# Mutating a nanobody against a Nocardioides DUF6578 protein

Target, a DUF6578 domain-containing protein from Nocardioides (possibly a single domain of it): MDALVWVDAYEVQCCGEPFTVGLNVTWPMSGQLNIAAFMELTGADTAASVSMAVDRHARRAEDTVDHTGTVTRIERYRCRHAQGHVVPGTVEVRPIFEADGWEPEEDGVDFVGYLVTLTDIQRAVEG

Starting binder, a 122-residue nanobody: QVQLVESGGGSAQPGGSLRLSCAVSGSISGIVQLGWFRQAPGKQRELVARIFVVNGKTNYADSVKGRFTISRDNGWNTVYLQSNSLKPEDSAVYYCNVADQSGYYGISVYYWGQGTQVTVSS

In silico complex, binder last:
């Protein structure tokens, strides 16, 4: 079963590890997504397909659950912001094989994160 | 809304120091990251320093390590850049920025200040 998972730049740069296509990962994830925010970045169809986001800093433990899965696709997202909103028409998406949270800076274009496809996704059960 | 106002820029001689400040106002409770970037004429904007709210970790560009220090007040209302041992290549417009995750699991949006000029004589 495939899942689309958001990995925010903050999560990787603060507290995450580099990852690549083919890597098996165990990530804490939340399904409590703000679809409106994703619609600004990804458009409606992609936003509707995103199931979870990596969240290593949830205030309530019941809001996140570890999931394992295999990385099969990574898309890097960049865009411009104005007053905390995505500037329409500025979103750049690029498929990549390795994600390390380092991105070359470009004038006014913010690295915002990765959209990751995981296969064989399995929820860890707290015992 | 978050508003950012940089100050403390100006002219310095090589080897000198400047302390940049960024006043952060508005709805600051969702801010997860604050940073300083700079842009020299004809060059791309580059990271100088950032600090993460959750744990206080910092990142620095290699070109400023050991010379520049990012810091903040206890309430995260002001972030600073102490810029020591200045070189002509540090001349640039310096921008404060923040990443904000108010009400949004897993997605950050960015705010940028207007910038403050630092000029180091050659």
């Amino acid at each position: 079963m495939d899942a689309l998972v958001w990995v925010d730049a903050y999560e990787v740069q603060c507290c995450g590890e580099p990852f690549t296509v083919g890597l098996n990962v165990t990530w804490p994830m939340s399904g409590q997504l703000n679809i409106a925010a994703f619609m600004e970045l990804t458009g409606a169809d992609t936003a509707a397909s995103v199931s979870m986001a990596v969240d290593r800093h949830a205030r309530r433990a019941e809001d996140t659950v570890d999931h394992t899965g295999t990385v099969t696709r990574i898309e890097r997202y960049r865009c411009r912001h104005a007053q905390g909103h995505v500037v329409p028409g500025t979103v750049e998406v690029r498929p990549i094989f390795e994600a390390d949270g380092w991105e070359p800076e470009e004038d006014g274009v913010d690295f915002v994160g990765y959209l990751v496809t995981l296969t064989d996704i399995q929820r860890a059960v707290e015992g | 809304q978050v508003q950012l106002v940089e100050s403390g820029g100006g002219s310095a001689q090589p080897g000198g120091s400047l302390r940049l400040s960024c006043a952060v106002s508005g709805s600051i409770s969702g801010i997860v990251q604050l940073g300083w970037f700079r842009q020299a004429p004809g060059k791309q904007r580059e990271l100088v320093a950032r600090i993460f709210v959750v744990n206080g970790k910092t990142n620095y560009a290699d070109s400023v390590k050991g010379r520049f220090t990012i810091s903040r007040d206890n309430g995260w209302n002001t972030v600073y850049l102490q810029s020591n041992s200045l070189k002509p290549e540090d001349s640039a417009v310096y921008y404060c920025n923040v990443a904000d995750q108010s009400g949004y699991y897993g997605i950050s949006v960015y705010y940028w200040g207007q910038g403050t000029q630092v000029t180091v004589s050659s």

Numbering runs sequentially along each chain, without an antibody scheme. At the start, the nanobody's CDR1 and CDR2 met the target helix carrying Y10, Q13 and C14. CDR3 stretched from target A37, F38 and L41 past strand residue D8 to target H81 and G84, while the framework reached target E105, D107 and D110.

All structures and binding effects described here were computed, not measured. Each mutant was made from the best design so far, called the parent sequence. Residues belong to the binder unless labelled as the target's.

## 1. Y105N

In CDR3, Y105 lay against target Q32 and D55 and hydrogen-bonded to target D63. With Y105N present, the binder's predicted hold tightened, and this mutant became the parent sequence.

N105 hydrogen-bonded to target S30 and D55 and paired backbones with target Q32. A short amide probably fitted this polar patch better than a bulky ring.

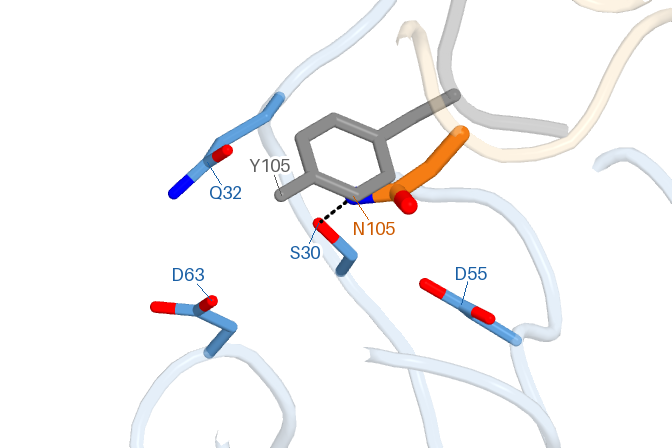
Y105N near target S30, Q32, D55 and D63, with the old side chain gray, the new one orange and target residues blue. Throughout, dashed lines are the polar contacts of just the one model drawn; the text follows the consensus of the predictions, so the two can differ.

## 2. Y104D and Y110F

Both positions are in CDR3: Y104 rested on target N34, and Y110 on target H81 and V112. Introducing Y104D and Y110F decreased predicted affinity, so neither was kept.

D104 only grazed the target, F110 met target H81 and D110, and R50 lost its hydrogen bond to target Q13. Thinner contact may have hurt, but neither mutation could be singled out.

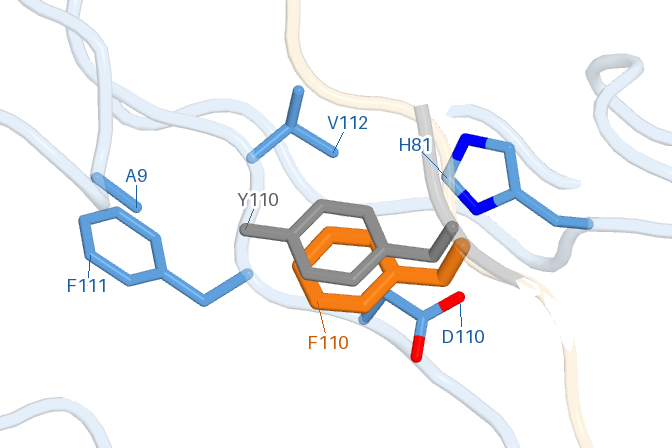
Y110F beside target H81, D110 and V112.

## 3. V32Y, I107F and V109S

V32 in CDR1 touched target Y10. In CDR3, I107 sat against target W6, A37 and F38, and V109 against target H81 and G84. Adding V32Y, I107F and V109S was expected to make binding much weaker, and the parent sequence stayed.

Y32 still met target Y10, and S109 hydrogen-bonded to the target G84 backbone. F107 traded target F38 for L41 and V112, while G106 lost its backbone bond to target W6. The larger ring may have displaced the loop, though it was never tested alone.

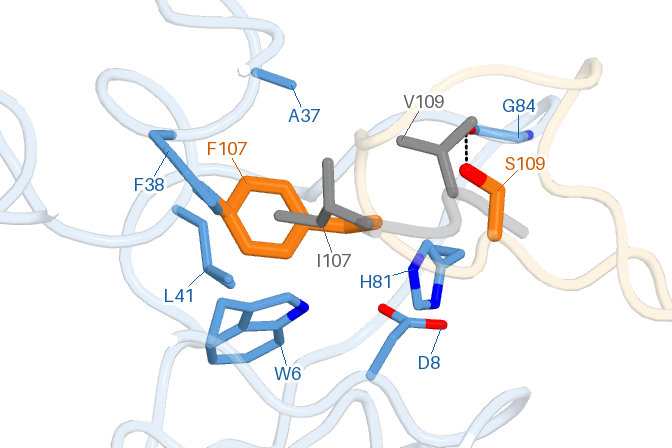
I107F and V109S among target W6, F38, L41, H81 and G84.

## 4. F52I and S108R

F52 in CDR2 covered target Y10, Q13 and C14. S108 in CDR3 hydrogen-bonded to target D8 through both backbone and side chain. The F52I/S108R mutant's affinity was estimated to be far below the parent sequence's, and it was dropped.

R108 formed a salt bridge with target D8 and took on target Q13 as a hydrogen-bond partner, which R50 lost. I52 left target Y10 and C14. The new charge pair apparently could not offset the disturbance around the helix.

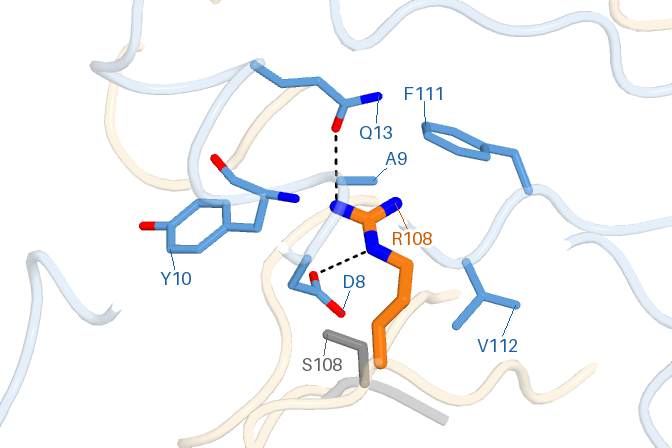
S108R near target D8, Y10 and Q13.

## 5. S108R

This mutant changed only S108, the serine doubly bonded to target D8. On its own, S108R sharply lowered predicted affinity and was not kept.

No reliable bound arrangement emerged. The position probably needed a small hydrogen-bonding group, with arginine too long despite its complementary charge.

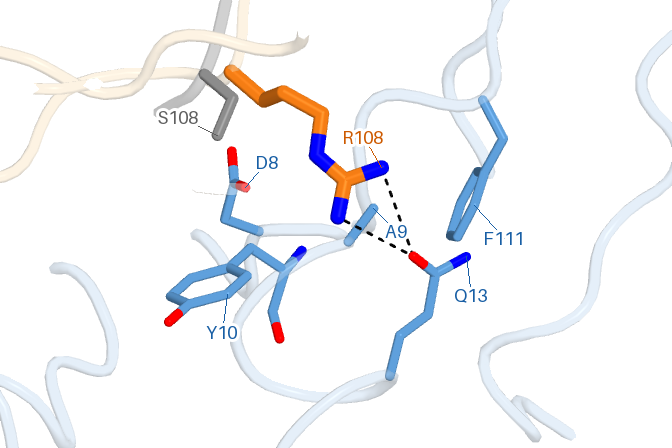
S108R with target D8, A9, Y10 and Q13.

## 6. F52I, N59S and N105V

In CDR2, F52 lay on the target's Y10 helix and N59 on target W102, while N105 in CDR3 hydrogen-bonded to target S30 and D55. With F52I, N59S and N105V present, the modelled hold loosened, and the parent sequence was retained.

I52 no longer reached target Q13, and S59 had no lasting contact. V105 kept the backbone pairing with target Q32 but lost both other hydrogen bonds. Any of these losses could have contributed.

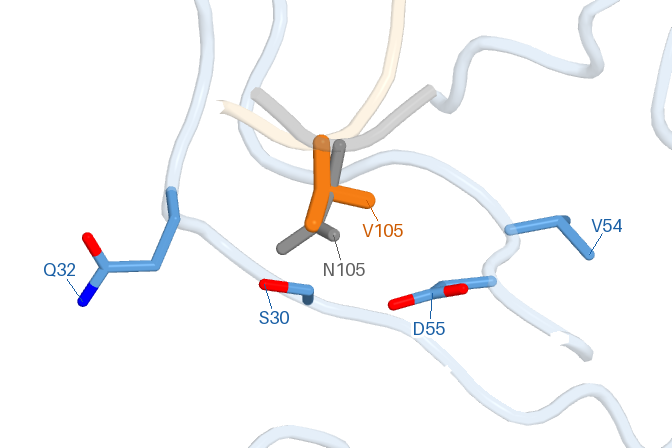
N105V beside target S30, Q32 and D55.

## 7. N105K

N105 engaged target S30, Q32 and D55. Introducing N105K decreased computed affinity, so asparagine stayed.

K105 found no steady partner, even with the acidic target D55 available. Losing the asparagine's short-range hydrogen bonds was the likely cost in this loop arrangement.

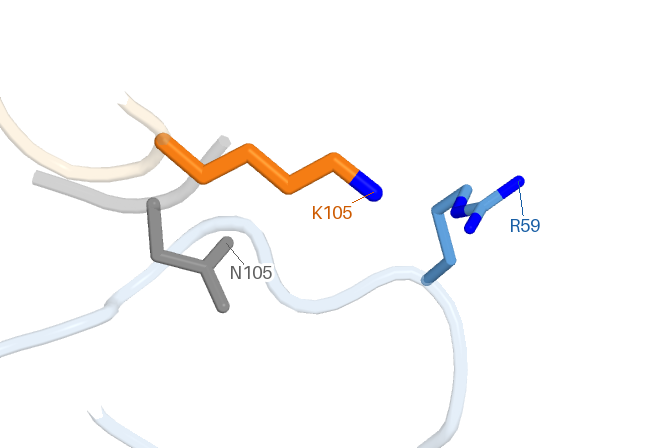
N105K near target R59, with the old binder overlaid on the new pose.

## 8. Q33M, V53S and G106P

Q33 in CDR1 brushed target Q13, V53 in CDR2 had no stable contact, and G106 in CDR3 made a backbone hydrogen bond to target W6. Adding Q33M, V53S and G106P was predicted to make binding tighter, and all three entered the parent sequence.

P106 kept that bond and nestled against target F38 and A53, while I107 regained target L41. M33 and S53 made no consistent contact. Proline plausibly filled a hydrophobic space and stiffened the loop, but its share was not isolated.

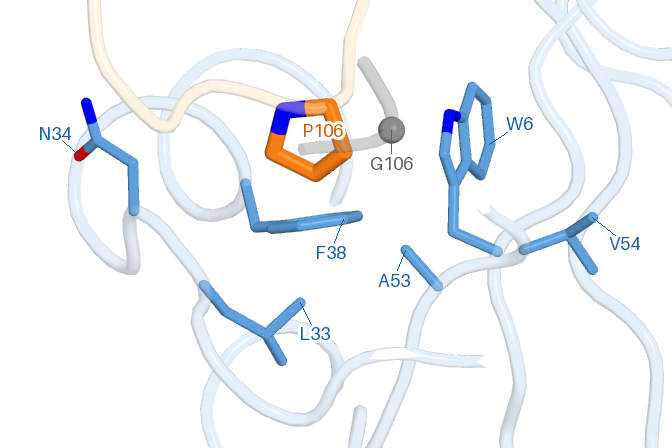
G106P among target W6, F38 and A53.

## 9. Y110F and Y111R

In CDR3, Y110 lay against target H81 and D110 and hydrogen-bonded to the target F111 backbone, while Y111 rested on target G84. The Y110F/Y111R mutant's estimated affinity was lower than the parent sequence's, and it was set aside.

F110 lost the hydrogen bond but added contact with target V112. R111 only skimmed target Q83 and G84, so losing a flat ring against that loop may have mattered.

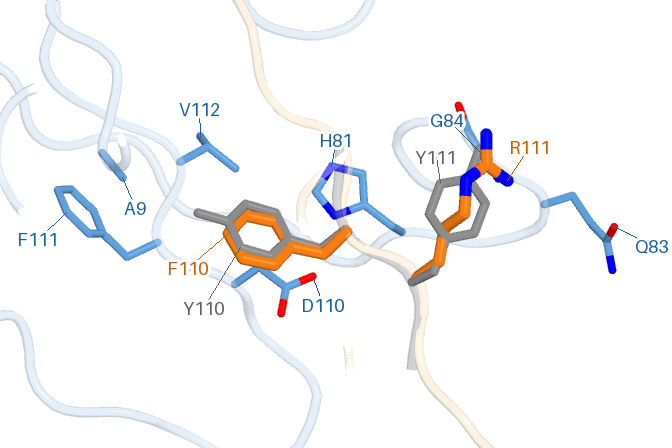
Y110F and Y111R near target H81, Q83, G84 and F111.

## 10. V32I and Y110L

V32 touched target Y10, and Y110 met target H81, D110 and F111. Together, V32I and Y110L lowered predicted affinity, and neither was carried forward.

I32 stayed on target Y10. L110 lacked the bond to target F111, V109 left target H81, and Q101 lost a hydrogen bond to target D8. Leucine may have supported CDR3 less well than a ring, although V32I could also have contributed.

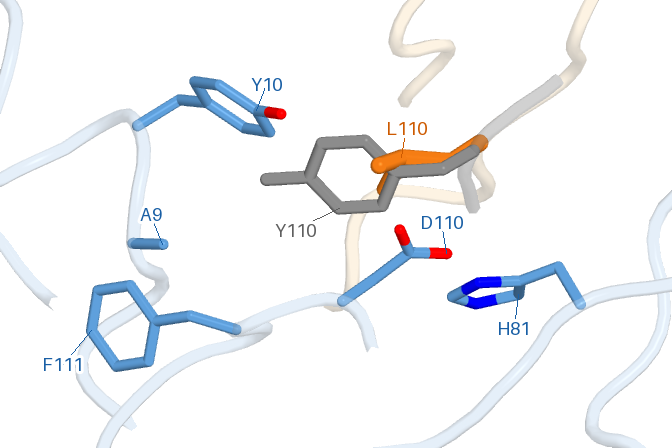
Y110L beside target H81, D110 and F111.

## 11. F52N

F52 spanned target Y10, Q13 and C14. With F52N present, the predicted hold loosened greatly, so phenylalanine remained.

The mutant could not be placed on the target with confidence. A small polar amide probably could not replace the ring's broad nonpolar cover of the helix, consistent with both F52I mutants.

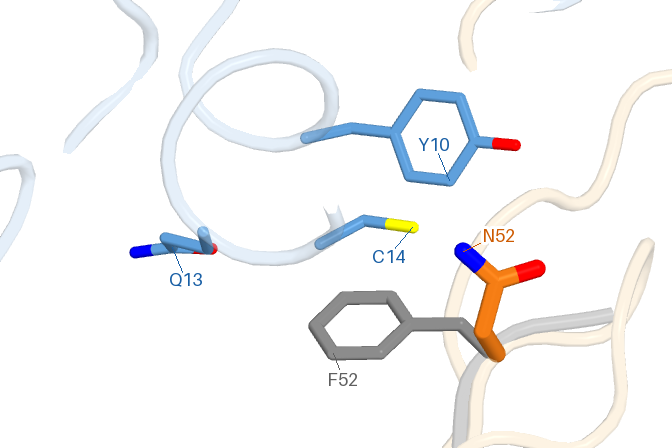
F52N with target Y10, Q13 and C14, the mutant overlaid on the earlier design's pose.

## 12. V54P and Y110F

V54 in CDR2 leaned on target H57, and Y110 contacted target H81, D110 and F111. Introducing V54P and Y110F increased predicted affinity, giving a new parent sequence.

F110 held target H81 and D110 without the hydrogen bond. P54 hardly touched target Y10, but M33 now lay against that residue and the S53 backbone hydrogen-bonded to it. R50 gained a salt bridge to target E105. Since Y110F had appeared in two unfavorable mutants, reshaping of CDR2 by proline seemed the likelier cause, though this was not tested separately.

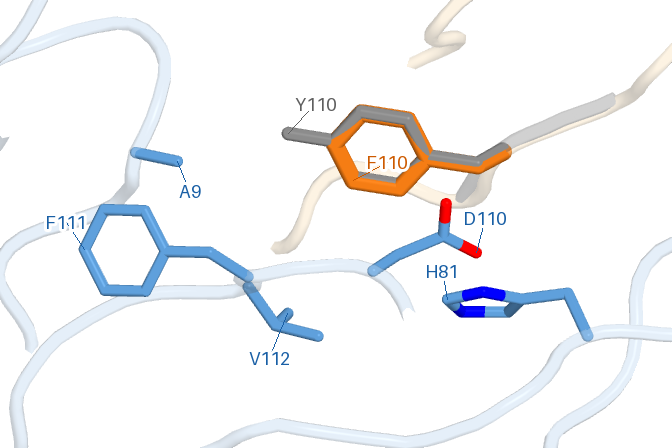
Y110F near target H81, D110 and F111.

## 13. Y104L, P106D and F110L

Y104 rested on target R60, P106 on target F38 and A53, and F110 on target H81 and D110. Adding Y104L, P106D and F110L was expected to weaken binding substantially, and the parent sequence stood.

The L104 backbone hydrogen-bonded to target R60, and L110 kept the same neighbors. D106 formed a salt bridge with target R60 but placed charge against nonpolar target F38 and A53, a plausible penalty. R50 also lost its salt bridge, and S53 its hydrogen bond.

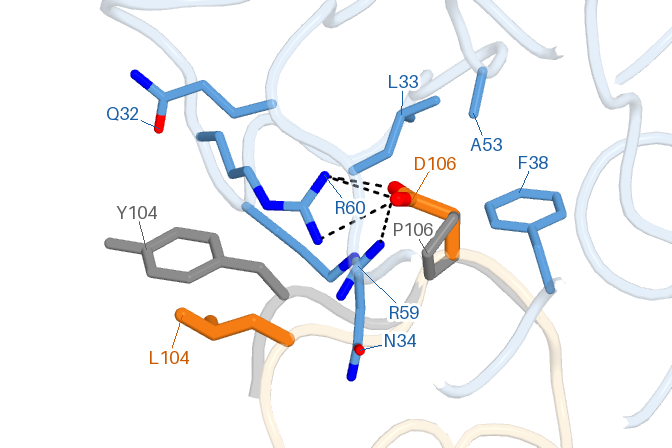
P106D and Y104L among target F38, A53 and R60.

## 14. Y104D

Y104 lay against target R60. The Y104D mutant's affinity was estimated to be close to the parent sequence's, and tyrosine was kept.

D104 made only glancing contact with target R60, without a salt bridge. The ring apparently contributed little in this parent sequence.

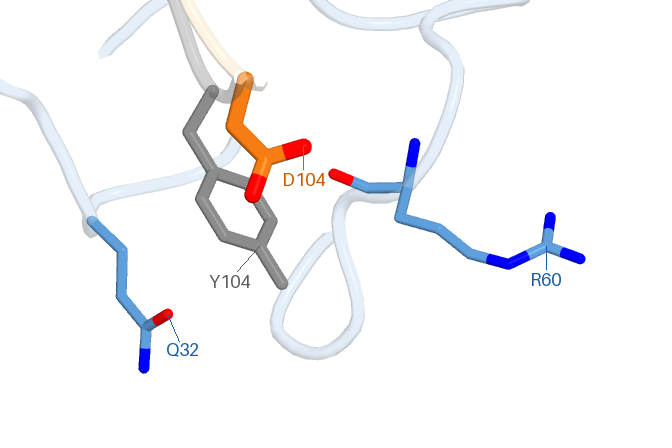
Y104D near target Q32 and R60.

## 15. S53L, Y104M and N105L

The S53 backbone hydrogen-bonded to target Y10, and Y104 touched target R60. N105 by now only brushed target N34 and A37. S53L, Y104M and N105L left predicted affinity about unchanged and were not adopted.

L53 preserved the backbone bond, M104 moved to target A37 and E40, and L105 remained marginal. Position 105 had already lost its earlier hydrogen bonds, which may explain the tolerance. R50's salt bridge and P106's backbone bond disappeared, so the contacts did not fully explain the even result.

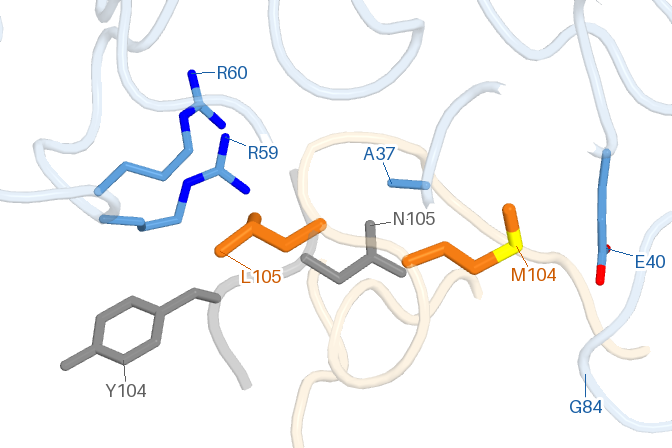
Y104M and N105L near target A37, E40, R59 and R60, with the old binder overlaid on the new pose.

## The best design and what the target favored

Mutant 12 was the best overall, carrying Q33M, V53S, V54P, Y105N, G106P and Y110F. Its predicted binding was far better than the starting binder's, with a confidently modelled interface.

Final sequence: QVQLVESGGGSAQPGGSLRLSCAVSGSISGIVMLGWFRQAPGKQRELVARIFSPNGKTNYADSVKGRFTISRDNGWNTVYLQSNSLKPEDSAVYYCNVADQSGYNPISVFYWGQGTQVTVSS

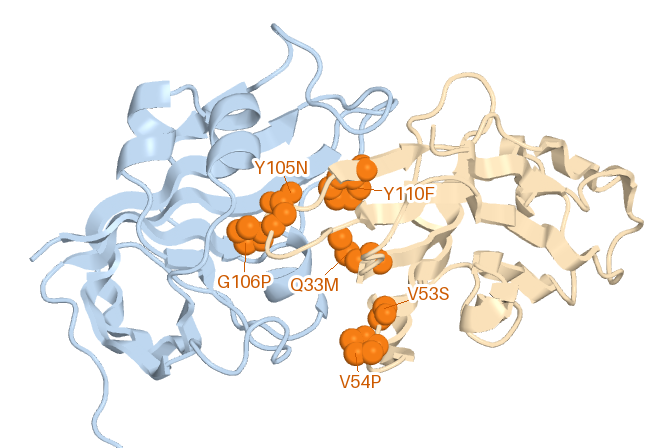
The final complex, with the target pale blue, the binder pale orange and side chains that differ from the start as orange spheres.

The predictions favored an aromatic F52 over target Y10, Q13 and C14, and a small S108 hydrogen-bonded to target D8. These had the clearest support from single mutations. Around them, V32 and M33 flanked target Y10, R50 engaged target Q13 and E105, and framework Q39 and W112 bonded to target D107 and D110.

Evidence from combined mutations favored proline at 54 and compact nonpolar residues, P106 and I107, against the target's W6 and F38 patch. It also favored V109 and rings at 110 and 111 along the target's H81 to G84 loop, with the hydroxyl at 110 dispensable. Asparagine suited 105 while it could reach target S30 and D55, whereas 53, 104 and 105 appeared tolerant in the final design.

The predictions argued against shrinking F52, putting arginine at 108 and, less directly, placing charge at 106. A new salt bridge did not rescue mutants that appeared to disturb the close fit around it.